The starting design was a 93-residue helical minibinder, set against a YhcG N-terminal domain-containing protein from Archaea.

Target: MNKQLLEDLHFILDEVEAKIGNKIEKILVEMYWQIGYCLREYPKEEITVIIKELSILLNVEEKILLDSYYFYKEYPLKKKIGRIGA

Starting design: MFKFIKKFEELLEKLKNPKDLKEFKKKVVKEIEDIEDPELREEIKEFFEEVIDVLIEGMEIGVISKDKVKYMVKLLLIRIEFLIELFEKKKKQ

This is the structural model for those sequences.
């Protein structure tokens, strides 16, 4: 019986899953910031049009794209976002 | 507008497993290699491959659903499109 080996393997797999999950969440936050930052580079009149076009093109809810814009506005400093996304 | 994203519109809806995502990665990298500016090309390739590889690994070990993978890939392509657009704007104006 290798209960210890099975427990060790289970623990290792849990650690790998947590590590990958954390990377995924960090990447998601970073992408939100980058999208919001890029939308800031466009005139306000264009932002609504761009969000609608992307929503239709990619079948992504406008709310999600708009939320990325407001996320950038709340956290405009790159150093701050880098710590969160890293 | 959105010329880069439009190349992958149909493939995006078909990403169901790690094999599909690996094939998708190859197709997108081919398009990234066509970017003329070497600094922009390398920057886009680096973060694209990093994100895609994490998503492939996540699918393989079962920590991310195919629907969340599709969602994150869509965000990734949006980020790439904006980088290309902003670079082209600075270059011209």
């Amino acid at each position: 019986m290798n209960k210890q080996l099975l427990e060790d393997l289970h623990f290792i797999l849990d650690e790998v899953e947590a590590k990958i999950g954390n990377k995924i969440e960090k990447i998601l936050v970073e992408m939100y910031w980058q999208i919001g930052y890029c939308l800031r580079e466009y005139p306000k009149e264009e932002i609504t049009v761009i969000i609608k076009e992307l929503s239709i093109l990619l079948n992504v809810e406008e709310k999600i794209l708009l939320d990325s814009y407001y996320f950038y506005k709340e956290y405009p400093l790159k150093k701050k976002i880098g710590r969160i996304g890293a | 507008m959105f010329k880069f994203i439009k190349k992958f519109e149909e493939l995006l809806e078909k990403l169901k497993n790690p094999k599909d995502l690996k094939e998708f990665k190859k197709k997108v990298v081919k398009e990234i290699e066509d970017i003329e500016d070497p600094e922009l090309r390398e920057e886009i390739k680096e973060f694209f491959e990093e994100v895609i590889d994490v998503l492939i690994e996540g699918m393989e070990i079962g920590v991310i659903s195919k629907d969340k993978v599709k969602y994150m890939v869509k965000l990734l392509l949006i980020r790439i499109e904006f980088l290309i657009e902003l670079f082209e704007k600075k270059k011209k104006q």

Binder helix 4 lay along a largely hydrophobic face running from target I24 to Y42. Helix 3 and the following loop covered target E17 to I27, while the binder's N-terminal end rested around target L57. All structures and outcomes here were computed, so even plausible effects on binding remain unmeasured predictions.

## Variant 1: I5D/V63A

Binder I5 packed against target L57 and L58, and binder V63 against target E17 and I20. The variant ranked far worse than the start, with no reliable pose. Placing a charge against leucines was probably costly, though the shorter alanine may also have contributed.

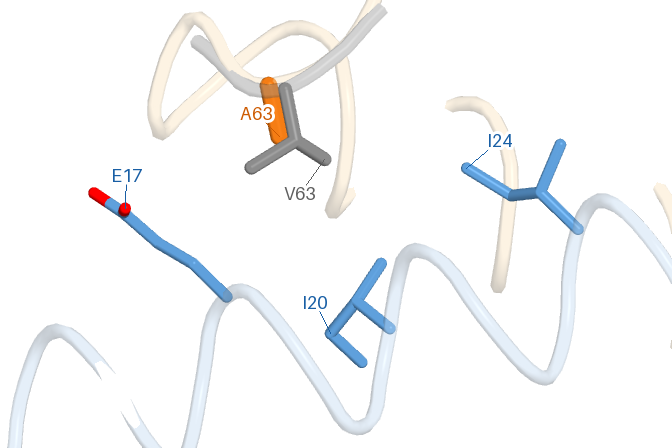
V63A laid onto the earlier pose near target E17, I20 and I24, with the old side chain gray, the new one orange and target residues blue. In every panel, a dashed line is a polar contact in that particular model; the text follows the consensus of the predictions, so the two can differ.

## Variant 2: M1I/G58M

Binder M1 rested on target Y42 and I50, while binder G58 grazed target I20 and I24. This pair ranked far worse and could not be placed confidently. Glycine lets helices approach closely, so methionine may not have fitted, but M1I was not tested separately.

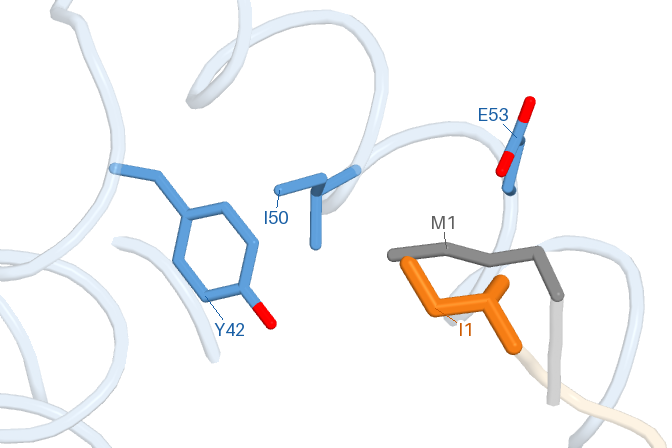
M1I laid onto the earlier pose near target Y42, I50 and E53.

## Variant 3: E13K/K74E

Binder E13 had no steady target contact. Binder K74 hydrogen-bonded to the backbone of target L58 and packed against L58 and V60. The charge reversals ranked far worse, leaving the pose uncertain. K74E was the likelier cause, since glutamate cannot replace lysine as a donor to a backbone carbonyl.

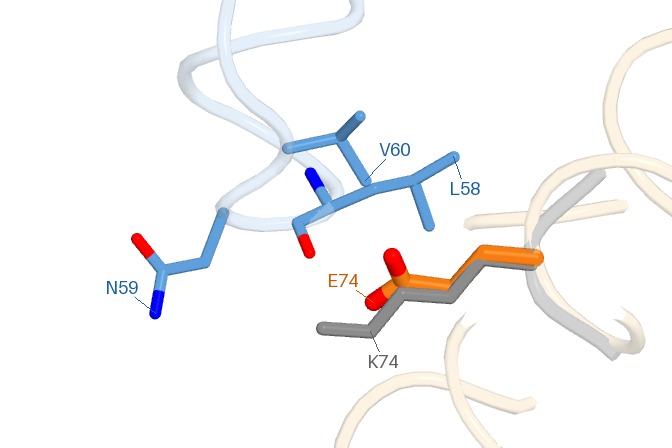
K74E laid onto the earlier pose near target L58, N59 and V60.

## Variant 4: F47W/F82L

Binder F47 made no steady target contact, whereas binder F82 sat against target C38, L39, Y42 and I50. The variant ranked better and became the best design so far.

Binder L82 lost target I50 but kept the other contacts and gained a backbone hydrogen bond to Y42. Binder K89 now reached target Y42 and formed a salt bridge with E46, while W47 remained without a steady partner. The smaller leucine may have let helix 4 settle better, although tryptophan could also have helped.

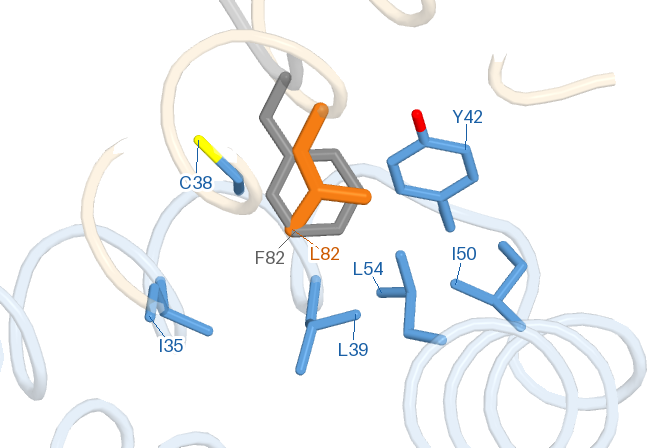
F82L among target I35, C38, L39, Y42, I50 and L54.

## Variant 5: K6D/E50N

Binder K6 lay against target L57, and binder E50 had no steady partner on the target. The result ranked worse than variant 4. Neither new residue engaged the target, and binder E9 also lost L57. Aspartate probably lacked the long aliphatic stem that let lysine cover a leucine.

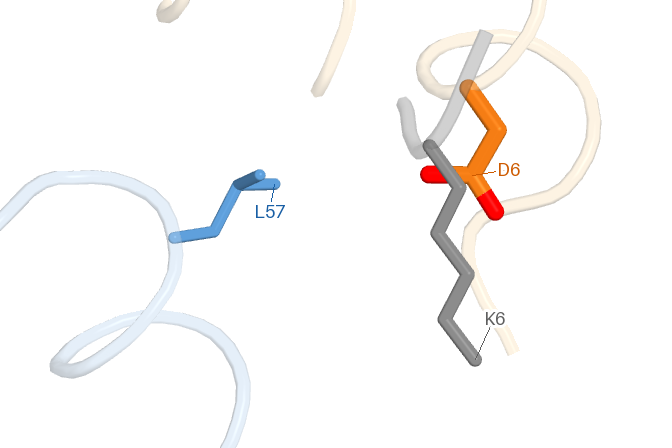
K6D beside target L57.

## Variant 6: M1R/I78E

Binder M1 now only brushed target E53, while binder I78 nestled among target I35, L54 and L58. The variant ranked far worse, and no dependable pose emerged. Burying glutamate in that hydrophobic cluster was the most plausible cause, though M1R may have added to it.

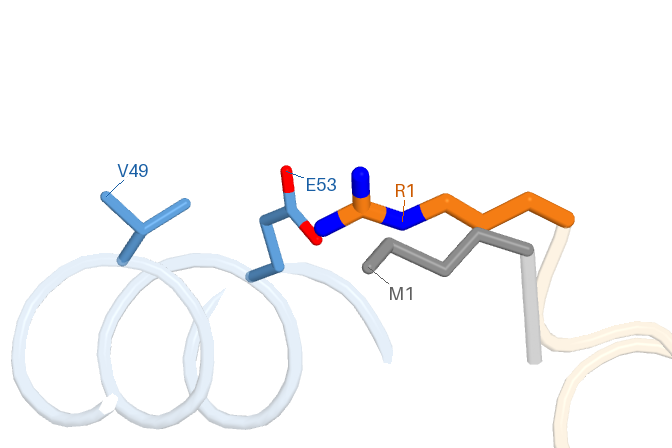
M1R laid onto the earlier pose near target V49 and E53.

## Variant 7: L75D/L76I

Binder L75 contacted target M31, Y32 and I35, and binder L76 also touched M31. Together the substitutions ranked far worse, with no trustworthy placement. Aspartate would have to shed water to occupy this nonpolar site, probably a greater cost than exchanging leucine for isoleucine.

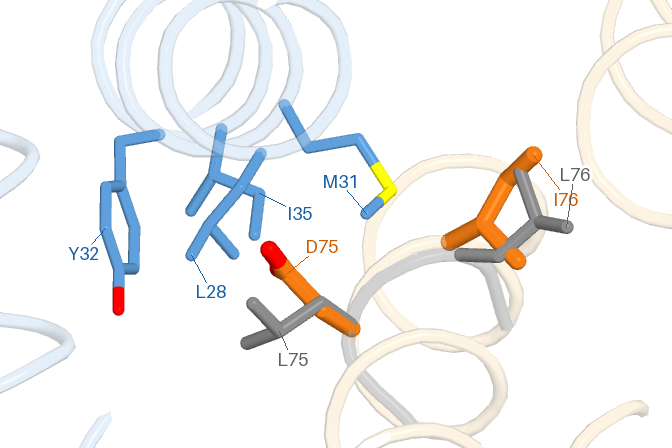
L75D/L76I laid onto the earlier pose near target L28, M31, Y32 and I35.

## Variant 8: E57W/Y71E

Binder E57 packed against target I20. Binder Y71 hydrogen-bonded to target Y32 and leaned on target Y32 and I64. The ranking hardly moved, and variant 4 was kept.

Binder W57 still covered target I20, but E71 only skimmed its neighbors, and binder K68 lost its salt bridge to target E25. Either these polar contacts were dispensable or tryptophan offset their loss.

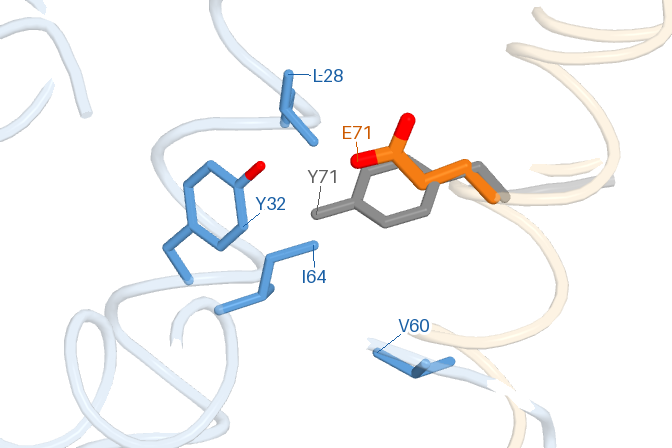
Y71E near target L28, Y32, V60 and I64.

## Variant 9: V54Y/E85K

Binder V54 touched target K23 and I27, and binder E85 grazed target Y42. This variant ranked about level with the best design so far and was not adopted. Binder Y54 kept valine's partners, and K85 packed against target Y42, suggesting that both sites had room for other side chains.

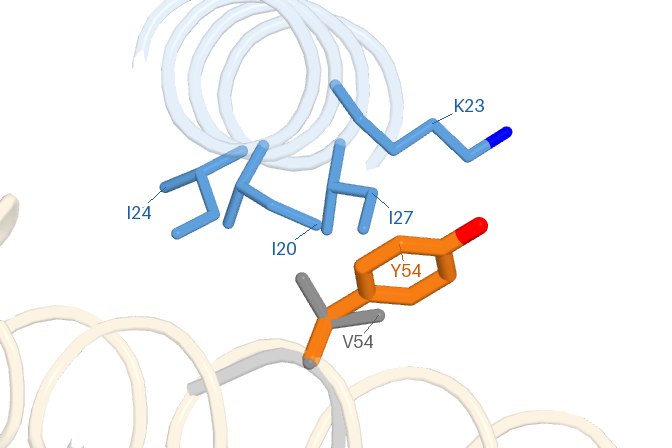
V54Y near target I20, K23, I24 and I27.

## Variant 10: F2L/L82F

Binder F2 packed against target E53, L54 and L57. Binder L82 contacted target C38, L39 and Y42, with its backbone hydrogen bond to Y42. The pair ranked far worse.

Binder L2 kept the same partners. The restored F82 reached target I50 and L54 but lacked the hydrogen bond, and binder Y71 lost its packing on target Y32. A bulky ring at 82 may have shifted helix 4, though losing the ring at 2 could matter as much.

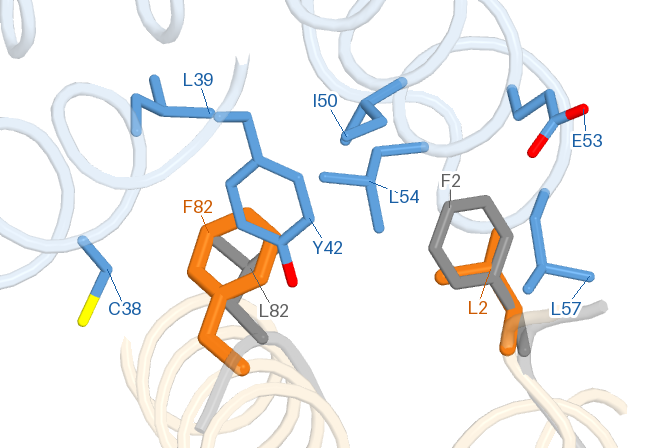
F2L/L82F near target C38, L39, Y42, I50, E53, L54 and L57.

## Variant 11: K6R/L86R

Binder K6 rested on target L57, and binder L86 on target C38, E41 and Y42. The ranking was essentially unchanged, so variant 4 stood.

Binder R6 still covered target L57, consistent with a long side chain suiting that spot. Binder R86 sat near the like charge of target R40, while binder L82 and K89 lost their hold on target Y42, with no evident net penalty.

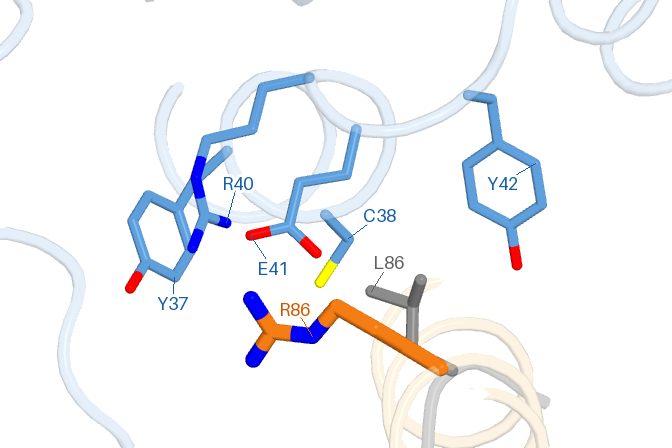
L86R near target Y37, C38, R40, E41 and Y42.

## Variant 12: L86R/K89R

Binder L86 again started against target C38, E41 and Y42. Binder K89 packed on target Y42 and paired with E46. This combination ranked better, replacing variant 4 as the best design so far.

Binder R86 now formed a salt bridge with target E41, despite remaining near R40. Binder R89 kept lysine's contacts, and W47 reached target E30. The arginines plausibly suited this acidic edge together, since L86R had brought no gain alongside K6R.

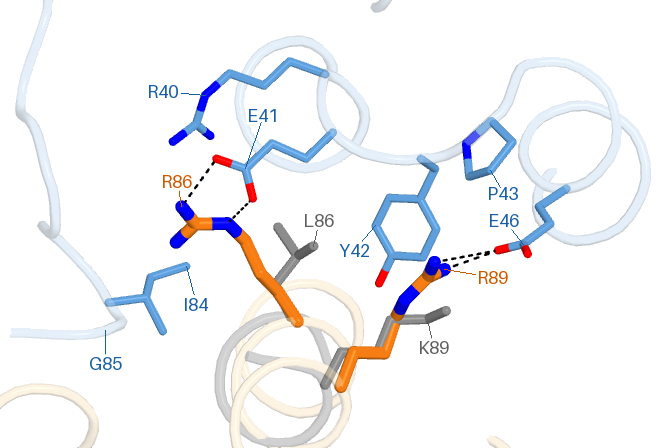
L86R/K89R near target R40, E41, Y42, P43, E46, I84 and G85.

## Variant 13: R79L/K90R

Binder R79 packed against and hydrogen-bonded to target Q34, close to the like charge of target R83. Binder K90 had no steady target contact. The variant ranked worse than variant 12.

Binder L79 touched target Q34 and I35 but could not form the hydrogen bond. Binder R90 paired with target E41 while R86 lost that salt bridge, so the new charge pair may merely have displaced an existing one.

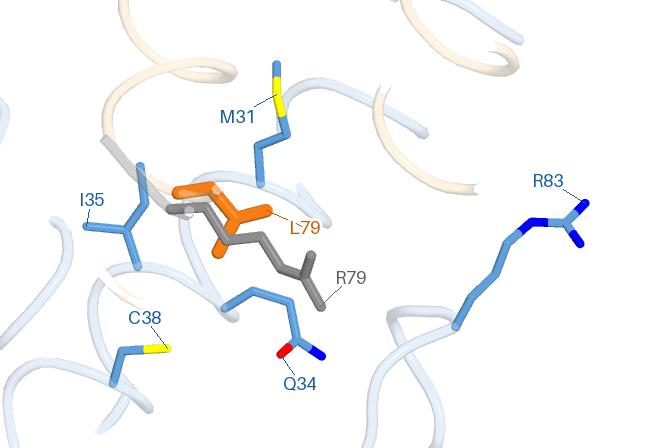
R79L near target M31, Q34, I35, C38 and R83.

## Variant 14: F2M/K90E

Binder F2 lay across target E53, L54 and L57, while binder K90 lacked a steady partner. These substitutions ranked worse. Binder M2 kept the same neighbors, E90 approached the like charge of target E41, and W47 lost target E30 and Q34. Either repulsion or the loss of phenylalanine's broad face could explain the decline.

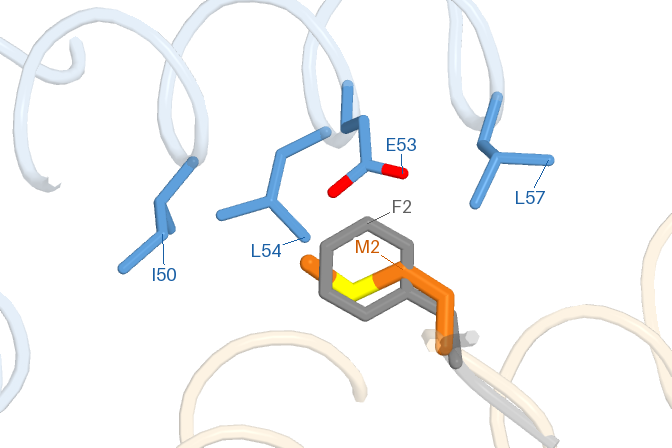
F2M near target I50, E53, L54 and L57.

## Variant 15: F2R/E57K

Binder F2 covered target E53, L54 and L57, and binder E57 touched target I20. The outcome was a far worse ranking.

Binder R2 formed a salt bridge with target E53 and still met both leucines, while K57 scarcely reached target I20. Binder W47 again lost target E30 and Q34. A charge pair may have been a poor exchange for aromatic packing, though E57K could share responsibility.

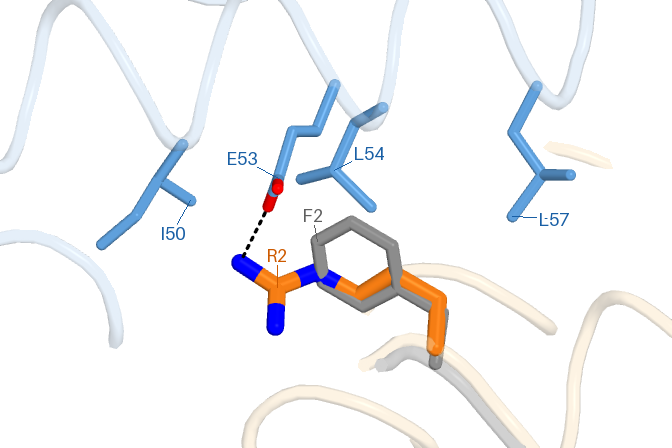
F2R near target I50, E53, L54 and L57.

## Variant 16: L40V/R79A

Binder L40 had no steady target contact, and binder R79 hydrogen-bonded to target Q34. The variant ranked worse.

Binder A79 still touched target Q34, without the hydrogen bond. Binder R89 lost its salt bridge to target E46, although hydrogen bonds appeared elsewhere. As with R79L, removing the polar link to Q34 may have hurt, but V40 could also have disturbed the binder's own packing.

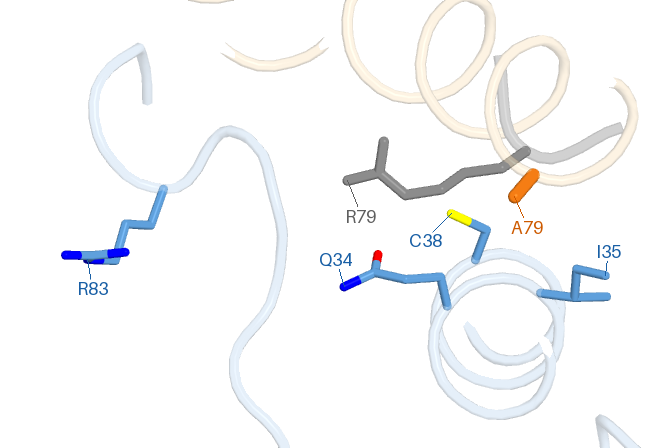
R79A near target Q34, I35, C38 and R83.

## Variant 17: G58Q/M72R

Binder G58 lightly touched target I20 and I24, and binder M72 packed against target I24, L28 and M31. The pair ranked far worse, and its pose was unresolved. Arginine brought charge to a hydrophobic patch, while glutamine, like methionine earlier, may have crowded position 58.

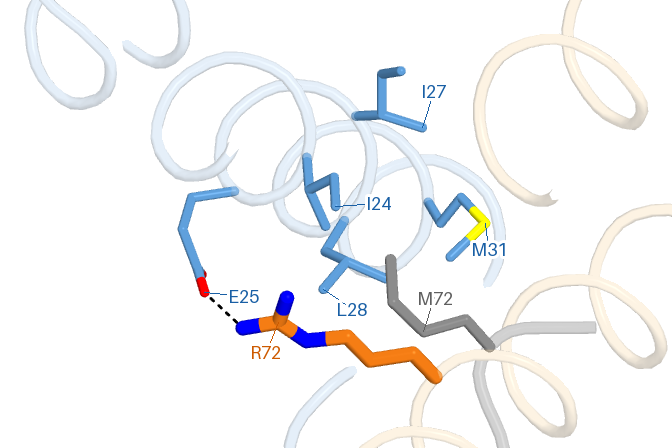
M72R laid onto the earlier pose near target I24, E25, I27, L28 and M31.

## Variant 18: D37L/E43N

Neither binder D37, in a loop, nor binder E43, in helix 3, touched the target steadily. The variant ranked worse. The new residues made no steady contacts either, though binder W47 lost target E30 and Q34. Any effect was presumably indirect.

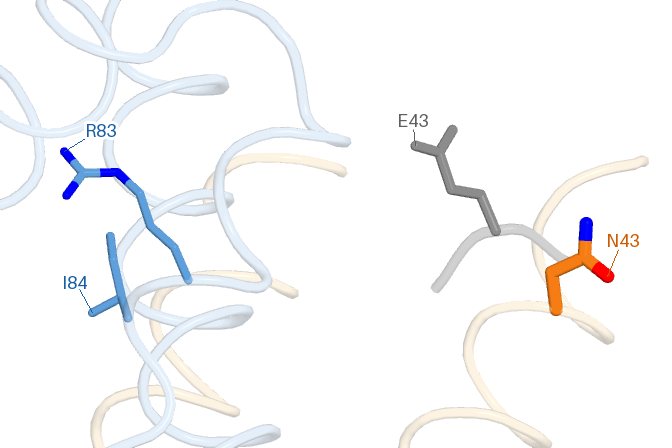
E43N near target R83 and I84.

## Variant 19: D67K/E81S

Binder D67 and E81, both in helix 4, had no steady target contacts. This variant ranked better and succeeded variant 12. Neither K67 nor S81 engaged the target, although binder E85 now packed against target Y42. Removing negative charge may have suited the target's glutamate-rich surface, but the contacts did not explain the gain.

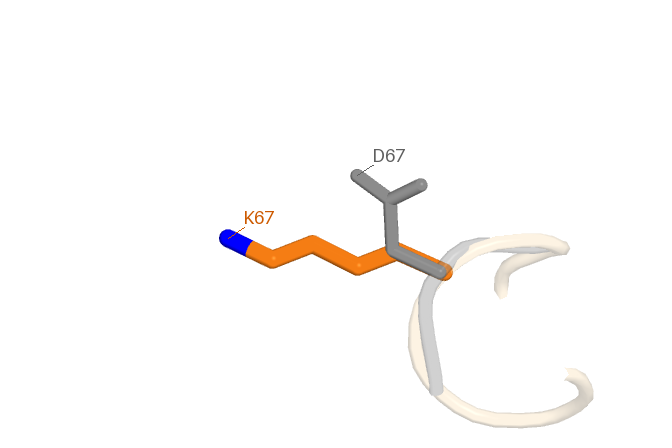
D67K, with no target residue close enough to be drawn.

## What the predictions favor

Variant 19 was the best overall, carrying F47W/D67K/E81S/F82L/L86R/K89R. It ranked far better than the start, with a confidently predicted interface.

Final design: MFKFIKKFEELLEKLKNPKDLKEFKKKVVKEIEDIEDPELREEIKEWFEEVIDVLIEGMEIGVISKKKVKYMVKLLLIRISLLIERFERKKKQ

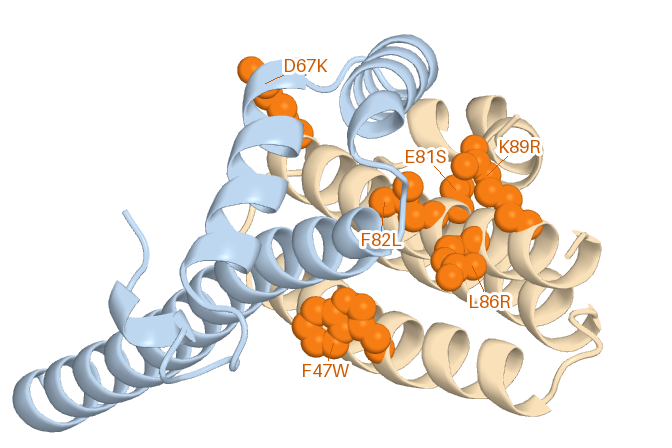
The final complex, with the target pale blue, the binder pale orange and side chains that differ from the start as orange spheres.

Because substitutions came in pairs, preferences at single positions remain inferences. The predictions favor a hydrophobic center: binder M72, L75 and I78 against target I24, L28, M31, Y32, I35, L54 and L58, with leucine at binder 82 beside target C38, L39 and Y42. At the flanks, they favor binder F2, I5 and a long side chain at 6 over target L57, and W47 beside target I27, E30 and M31.

Around that center, they favor hydrogen-bond donors at binder 74 and 79, for the target's L58 backbone and Q34, and arginines at 86 and 89, for target E41 and E46. Binder 54, 71 and 85 appeared more forgiving. The changes to avoid are charges at binder 5, 72, 75 or 78, bulk at 58, loss of the ring at 2, and an acidic side chain facing target E41.